# Designing a minibinder for a SLOG family protein

The target is a SLOG family protein from Streptomycetaceae.

Target sequence: MTIVAETPGPALVLGFGSRAFTDTALIGAVLLETWHDALQAGYCGITVMEGGVDGADAACAAWAFRHRHHGVGHLLVEADWEGPCAPSCPAGHRRRRAGGTEFCPAAGGRRNQQMVDRRPLLALAFIVPCTQPGCRRPRPHDSHGTADCLRRLTAAHIPVRRFP

Starting binder sequence: MSAEATDNSPASRELLELLVRLIRAGASEEEIAEEARKYLEGSDFEFLGIEVTPSSVYYLIFRSKDGKKPIFFKIDANR

Predicted structure:
């Protein structure tokens, strides 16, 4: 008997959000539900894509690592901060770190577009509530990065679920 | 209490009913895992783990020894 199975690949799921997001139990619950729902829909598992940032991204990565032997994949998409600017970048906009290394401040946006271009089935946004006392403003890139990613996902018609 | 499984075989339904009874009786995660392993002993299935969310949804994860795809039981203790 020859069994030929065409099982759909894993569902690609984007996990992203605030660097200050600390509720890892919520992230775990959301990812478990997403994994369960993907299996119900006929996928063989999920792949959790994230952008390599602290907070929400890191928690998604840690969760994917803990489940790596059970059908959960992990796809890290890092910004190439020290790489070349894109042709659309303004002249002279590179910044210099202590120690002399230059970086492109627009690299985060390009990384967000790379993630969107991978066509995740669903994106999960873990965002620090605006009413939280003492909310630290992330660095300009971090604040802009979450809003930028949301804008790009909307333009690409990728479903987004926001949390909490 | 409501319960779902990604597999609907008679063996899966029997195990799901056992797990629901254990949850109703207040069994710990470790006790549930132990009973699942005992039930699956000698079967075609391997119990991979249990996770419980803050909202009391239990996810129990199994795998057929010949299969590559996990099987979930999702049990919402509040429904």
């Amino acid at each position: 008997m020859t069994i030929v199975a065409e099982t759909p690949g894993p569902a690609l799921v984007l996990g992203f959000g605030s660097r200050a997001f600390t509720d890892t139990a919520l992230i775990g619950a959301v990812l478990l539900e997403t994994w369960h729902d993907a299996l119900q829909a006929g996928y063989c598992g999920i792949t959790v894509m994230e952008g390599g940032v602290d907070g929400a991204d890191a928690a998604c990565a840690a969760w994917a690592f803990r489940h790596r032997h059970h059908g959960v994949g992990h796809l890290l998409v890092e910004a190439d901060w020290e790489g070349p600017c894109a042709p659309s970048c303004p002249a002279g906009h590179r910044r210099r770190r202590a120690g002399g290394t230059e970086f492109c401040p627009a690299a985060g946006g390009r990384r967000n577009q790379q993630m969107v271009d991978r066509r995740p089935l669903l994106a999960l946004a873990f965002i620090v509530p605006c009413t939280q006392p003492g909310c630290r403003r992330p660095r300009p890139h971090d604040s802009h990065g979450t809003a930028d990613c949301l804008r790009r996902l909307t333009a690409a018609h990728i479903p987004v679920r926001r949390f909490p | 209490m409501s319960a779902e499984a990604t597999d609907n075989s008679p063996a899966s339904r029997e195990l799901l009913e056992l797990l629901v009874r254990l949850i109703r009786a207040g069994a710990s995660e470790e006790e549930i895992a132990e009973e699942a392993r005992k039930y699956l002993e000698g079967s075609d299935f391997e119990f991979l783990g249990i996770e419980v969310t803050p909202s009391s949804v239990y996810y129990l994860i199994f795998r057929s020894k010949d299969g590559k795809k996990p099987i979930f039981f999702k049990i919402d203790a509040n429904r």

Every structure and binding outcome here is a computational prediction, and none comes from an experiment.

## Contacts along strands 2, 3 and 4

Does changing the binder's L to V at position 48 and K to R at position 74 leave the target more firmly bound? No, binding is predicted to be less firm, so the starting design remains our baseline, the best design so far.

In that design, L48 on strand 2 rests against target H70, and K74 on strand 4 lies against target H36. Valine shortens the first side chain, while arginine keeps the second positive but broadens its tip. The variant has no reliable modelled placement on the target, so its contacts cannot tell us which change matters.

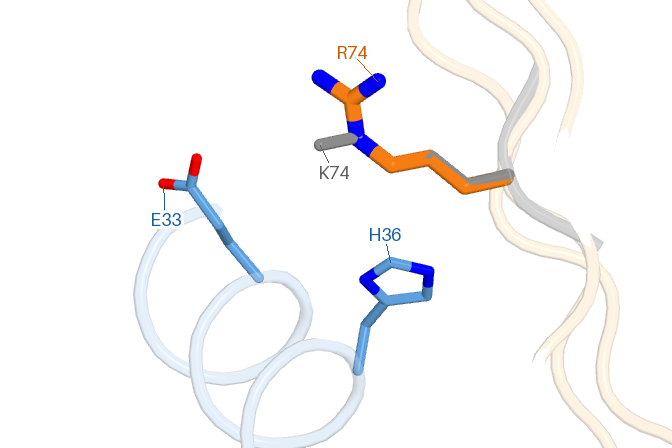
K to R at binder position 74 near target E33 and H36, with the old side chain in gray, the new one in orange and target residues in blue. Only one of the repeated predictions is pictured each time, with dashes for its possible hydrogen bonds; the description keeps to bonds found in a majority of the models.

Do E to S at position 51 and Y to F at position 59 improve recognition of the target? No, predicted recognition worsens greatly.

The binder's E51, on strand 2, touches target L32 and hydrogen bonds to target H67. Its Y59, on strand 3, sits against target L32, E33 and H36. The variant's binding geometry is uncertain. Serine may be too short to keep the hydrogen bond, whereas phenylalanine preserves the ring, but this step does not separate the two changes.

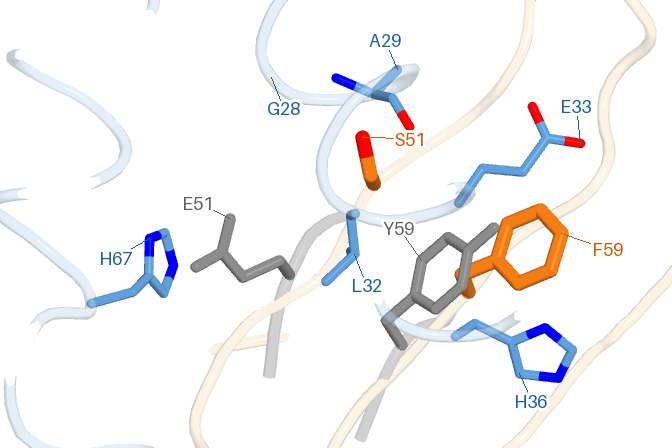
Y to F at binder position 59 and E to S at position 51, with target L32, E33, H36 and H67.

How would binding shift if the binder took on P to Y at both positions 54 and 70? It would likely weaken a great deal, according to the prediction.

Binder P54 sits in a loop against target A25, and binder P70 meets target W35 and L39 from strand 4. Two tyrosines add bulk and remove proline's restraint on the backbone. Either effect could disturb the fit, though no trustworthy bound structure emerges to check.

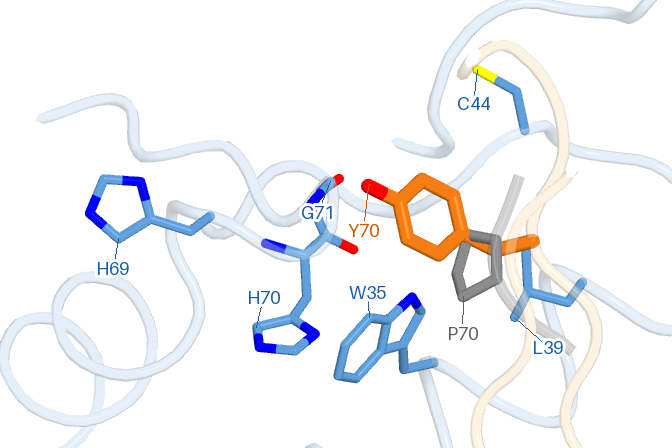
P to Y at binder position 70, with target W35, L39, C44 and H70.

## Strand 1 and nearby contacts

Is the variant with A to H at position 5 and Y to L at position 59 a weaker or stronger partner? Much weaker, the prediction suggests.

Binder A5, on strand 1, only grazes target Q40, while binder Y59 spans target L32, E33 and H36. Histidine may be awkward to accommodate, or leucine may cover that helical surface less well than a ring. With the variant's placement unresolved, both ideas stay open.

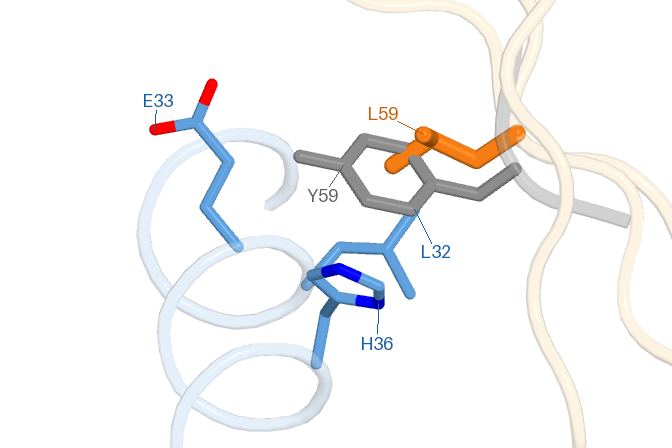
Y to L at binder position 59, with target L32, E33 and H36.

Is the target held more firmly after E to Y at position 4 and T to N at position 6? No, the computed hold is far looser.

In the baseline, E4 on strand 1 leans on target H36, and T6 in the following loop touches target Q40. The changes replace a negative charge with a large ring and take away threonine's methyl group. No dependable complex is predicted, so the cause is unclear.

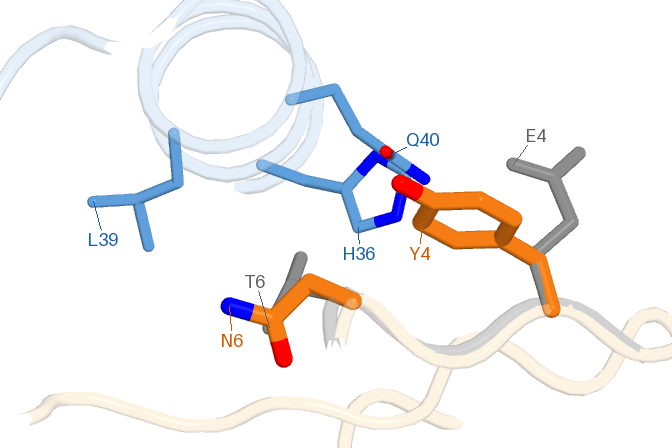
T to N at binder position 6 and E to Y at position 4, overlaid on the earlier design's pose beside target H36, L39 and Q40.

## The target helix around E33 and H36

Do Y to F at position 59 and F to L at position 72 give better recognition of the target? Yes, predicted recognition improves greatly, and both changes enter the baseline.

Binder F59 keeps tyrosine's contacts with target L32, E33 and H36. On strand 4, binder L72 likewise keeps those with target W35, H36 and L39. The gains appear elsewhere: binder T6 now reaches target H36, and binder K74 reaches target E33, with which it forms a salt bridge.

Both new side chains are hydrophobic and a little smaller than the old ones, which may let the strands settle more snugly against the helix. The credit belongs to the pair, especially as F59 also appears in the unfavorable variant with S51.

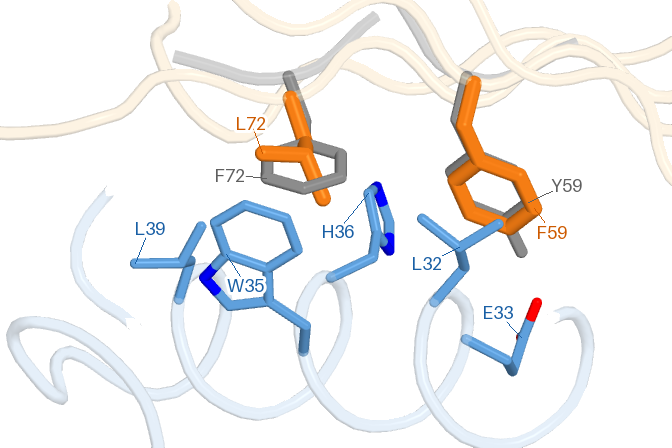
F to L at binder position 72 and Y to F at position 59, with target L32, E33, W35, H36 and L39.

What happens to binding with F to V at position 59 and I to V at position 61? It is expected to weaken sharply.

Both positions lie on the binder's strand 3, where F59 covers target L32, E33 and H36, and I61 touches target W35. Neither valine keeps a consistent contact, and binder K74 no longer rests against target E33. Valine generally suits a strand, but here it seems too short to reach the target.

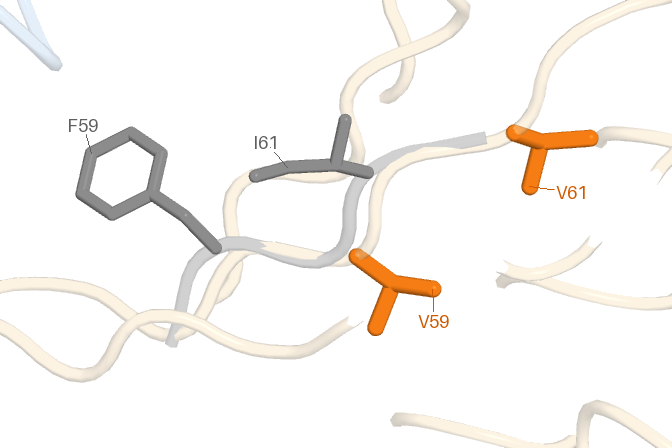
F to V at binder position 59 and I to V at position 61, with the old binder overlaid on the new pose.

Do F to Y at position 59 and K to A at position 74 make a weaker or stronger partner? A weaker one, as modelled.

The restored tyrosine touches the same target residues as phenylalanine. Alanine still meets target H36 but loses the packing and salt bridge with target E33. Binder E4 and T6 also slip away from target H36, and T6 from target L39. Losing the charge pair is a plausible cost, although the returning hydroxyl could contribute.

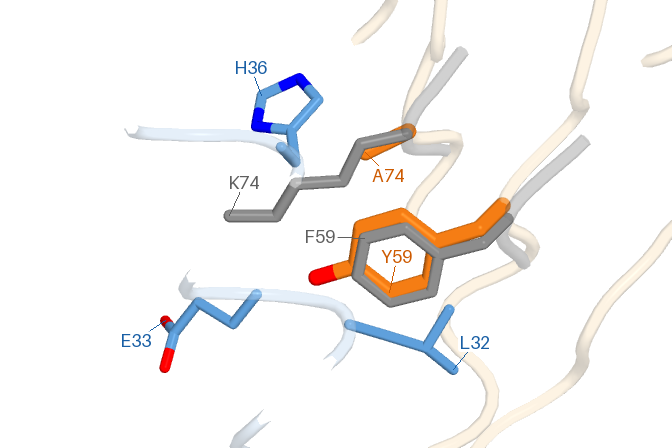
F to Y at binder position 59 and K to A at position 74, with target L32, E33 and H36.

## Strand 2 and its neighbors

Would A to F at position 5 and T to A at position 53 secure the target more firmly? No, far less firmly in the prediction.

Binder A5 only brushes target Q40, and the much larger phenylalanine finds no lasting contact. On strand 2, alanine touches target A29 just as threonine does, while binder T6 loses target L39. These modest differences do not readily explain so large a drop.

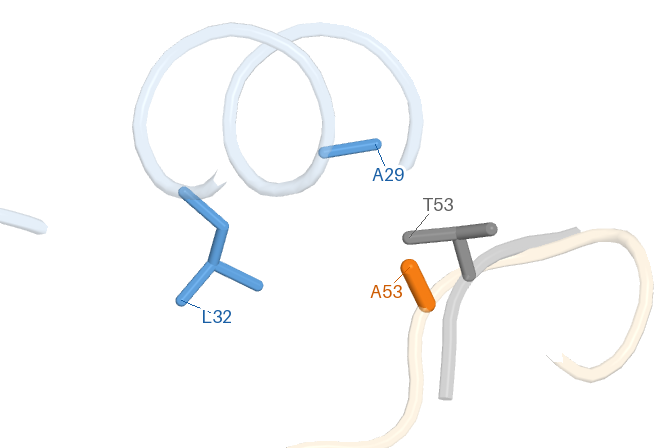
T to A at binder position 53, with target A29 and L32.

Does recognition improve with T to I at position 53 and R to K at position 63? No, it is predicted to become much worse.

Isoleucine keeps the contact with target A29. On strand 3, however, binder R63 hydrogen bonds to the backbone of target H69, and lysine makes no stable contact in its place. Binder K69 gains target L39 and binder P70 gains target H70, but binder E4 and T6 lose target H36, and T6 also loses target L39. Arginine's reach and forked hydrogen-bonding tip may matter more than charge alone, though isoleucine could share the blame.

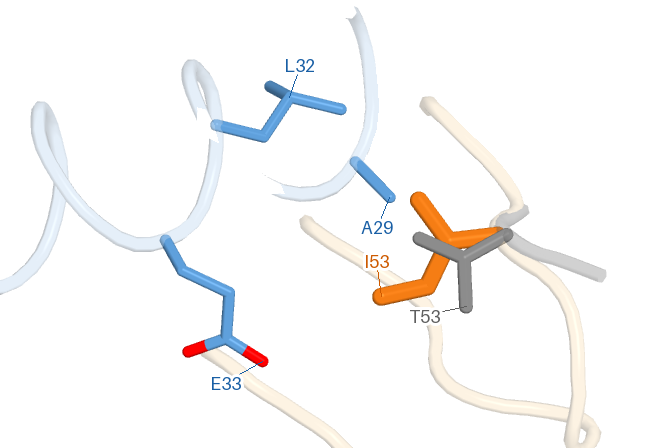
T to I at binder position 53, with target A29, L32 and E33.

How would binding respond to A to F at position 5 together with E to L at position 51? The prediction is that it would weaken substantially.

Leucine could in principle lie against target L32 as binder E51 does, but its side chain cannot hydrogen bond to target H67. The variant cannot be placed with confidence. Since F5, at the fringe of the binder's interface, also features in an earlier large drop, we cannot pin this one on leucine.

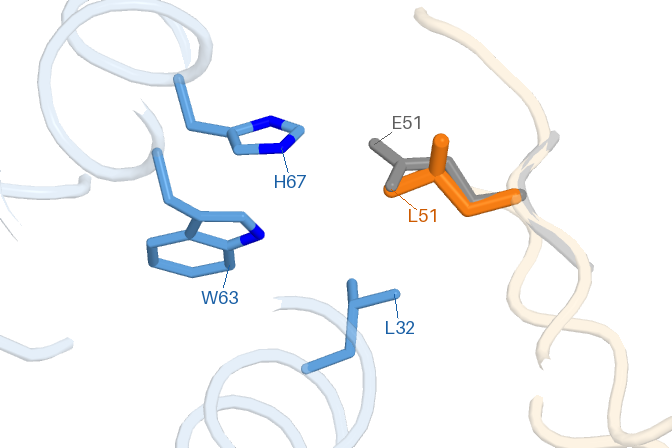
E to L at binder position 51, with target L32, W63 and H67.

Is a binder with E to A at position 51 and F to M at position 59 a weaker or stronger partner? Weaker, it appears from the model.

Alanine gives up target L32 and the hydrogen bond to target H67, touching target A29 instead. Flexible methionine retains all of phenylalanine's partners. Elsewhere, binder P54 moves from target A25 to L26, binder I61 gains target L32, binder R63 replaces L48 against target H70, and binder T6 loses target Q40. The interface seems to shift, perhaps without making up for the lost bond or ring.

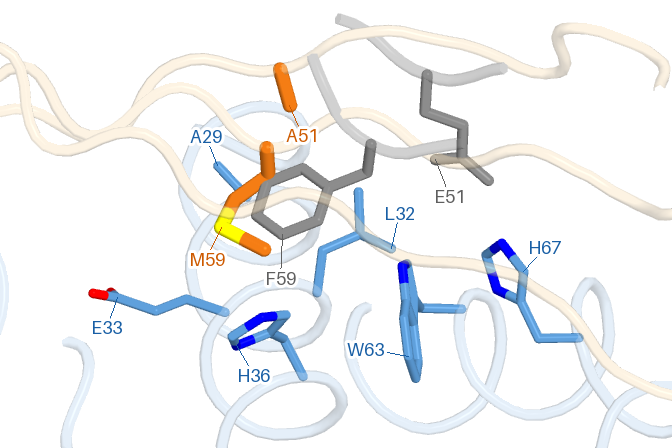
F to M at binder position 59 and E to A at position 51, with target A29, L32, E33, H36 and H67.

Might E to K at position 51 and F to I at position 59 leave the target more tightly bound? No, the predicted grip is much looser.

Lysine reverses the charge of the binder residue that bonds to target H67. Isoleucine puts a branched side chain where a flat ring meets target L32, E33 and H36. Either could be disruptive, but the modelled arrangement is too uncertain to say.

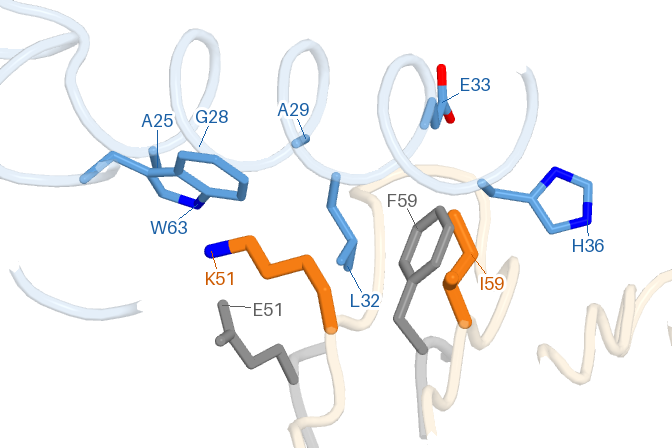
E to K at binder position 51 and F to I at position 59, with target A29, L32, E33 and H36.

## The patch around target W35 and L39

Do L to E at position 72 and K to V at position 74 help the binder recognize its target? No, computed recognition falls steeply.

Binder L72 lies against target W35, H36 and L39, a largely hydrophobic patch where burying a charge would probably be costly. Valine, meanwhile, cannot replace the salt bridge from binder K74 to target E33. Both explanations rest on the baseline, since the variant finds no convincing bound position.

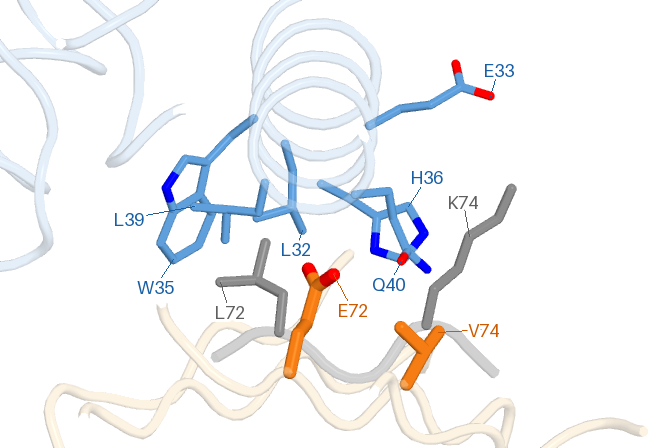
L to E at binder position 72 and K to V at position 74, with target E33, W35, H36 and L39.

How would binding shift with L to I at position 60 and P to Q at position 70? It is predicted to strengthen, and both changes join the baseline.

Binder position 60, on strand 3, makes no persistent target contact with either side chain. Binder Q70 keeps proline's packing against target W35 and L39, reaches target G71, and adds hydrogen bonds to W35 and the G71 backbone. Binder I61 also gains target H70.

Glutamine seems to suit this spot because its stem can pack while its amide finds polar partners. That makes it the likelier source of the gain, although an indirect effect of I60 is possible.

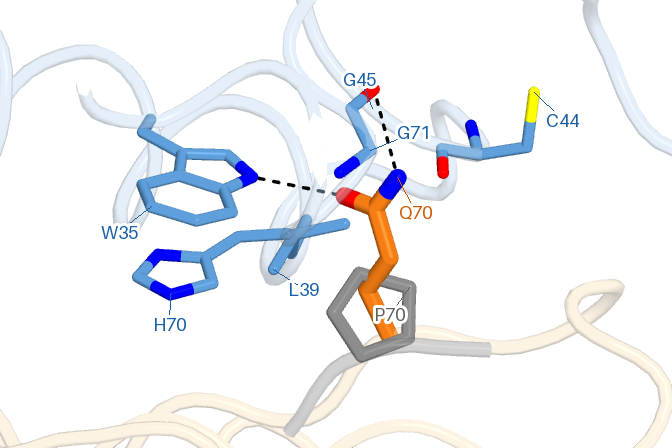
P to Q at binder position 70, with target W35, L39, H70 and G71.

Is the variant with F to M at position 59 and I to A at position 61 a weaker or stronger partner? Far weaker, by prediction, so the baseline stands.

Binder F59 covers target L32, E33 and H36, and binder I61 now touches both target W35 and H70. The variant yields no reliable complex. Methionine preserves the contacts of position 59 in an earlier step, which casts suspicion on alanine's short reach, but that earlier variant also falls behind, so both changes may contribute.

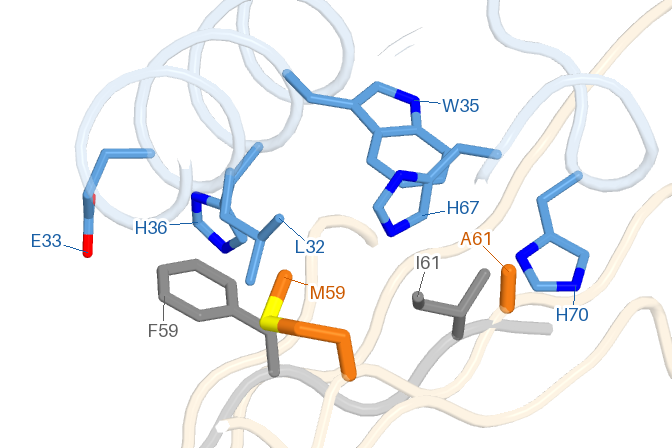
F to M at binder position 59 and I to A at position 61, with target L32, E33, W35, H36 and H70.

## The interface as a whole

The best design carries Y to F at position 59, L to I at position 60, P to Q at position 70 and F to L at position 72. It is predicted to bind far better than the start, and its interface is modelled with confidence.

Final binder sequence: MSAEATDNSPASRELLELLVRLIRAGASEEEIAEEARKYLEGSDFEFLGIEVTPSSVYFIIFRSKDGKKQILFKIDANR

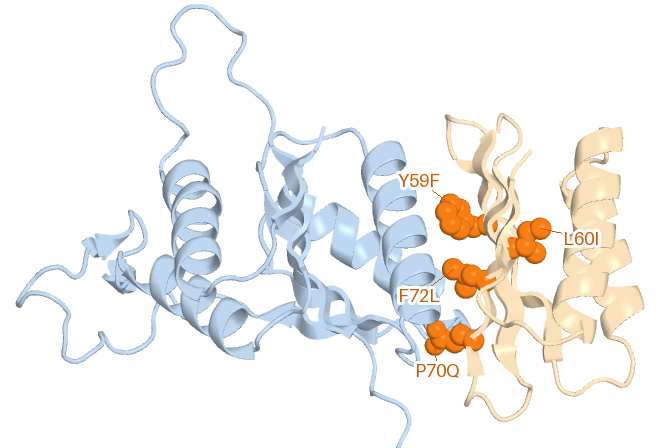
The whole final complex, with the target in pale blue, the binder in pale orange and side chains that differ from the start as orange spheres.

What does this target want from a binder? The predictions favor a hydrophobic center with well-matched sizes: the binder's F59 against target L32, E33 and H36, its I61 against target W35 and H70, and its L72 against target W35, H36 and L39.

Around that center, they favor polar side chains long enough to reach specific partners. Binder E51 bonds to target H67, R63 to the backbone of target H69, and Q70 to target W35 and the G71 backbone, while K74 pairs with target E33. The binder's E4, T6, L48, T53 and P54 complete the rim.

Because the changes come in pairs, warnings about single residues remain inferences. Still, the predictions argue against shortening binder position 61, giving up the ring at 59, putting a charge at 72, adding bulk at 5, or replacing the side chains that make polar links at 51, 63 and 74.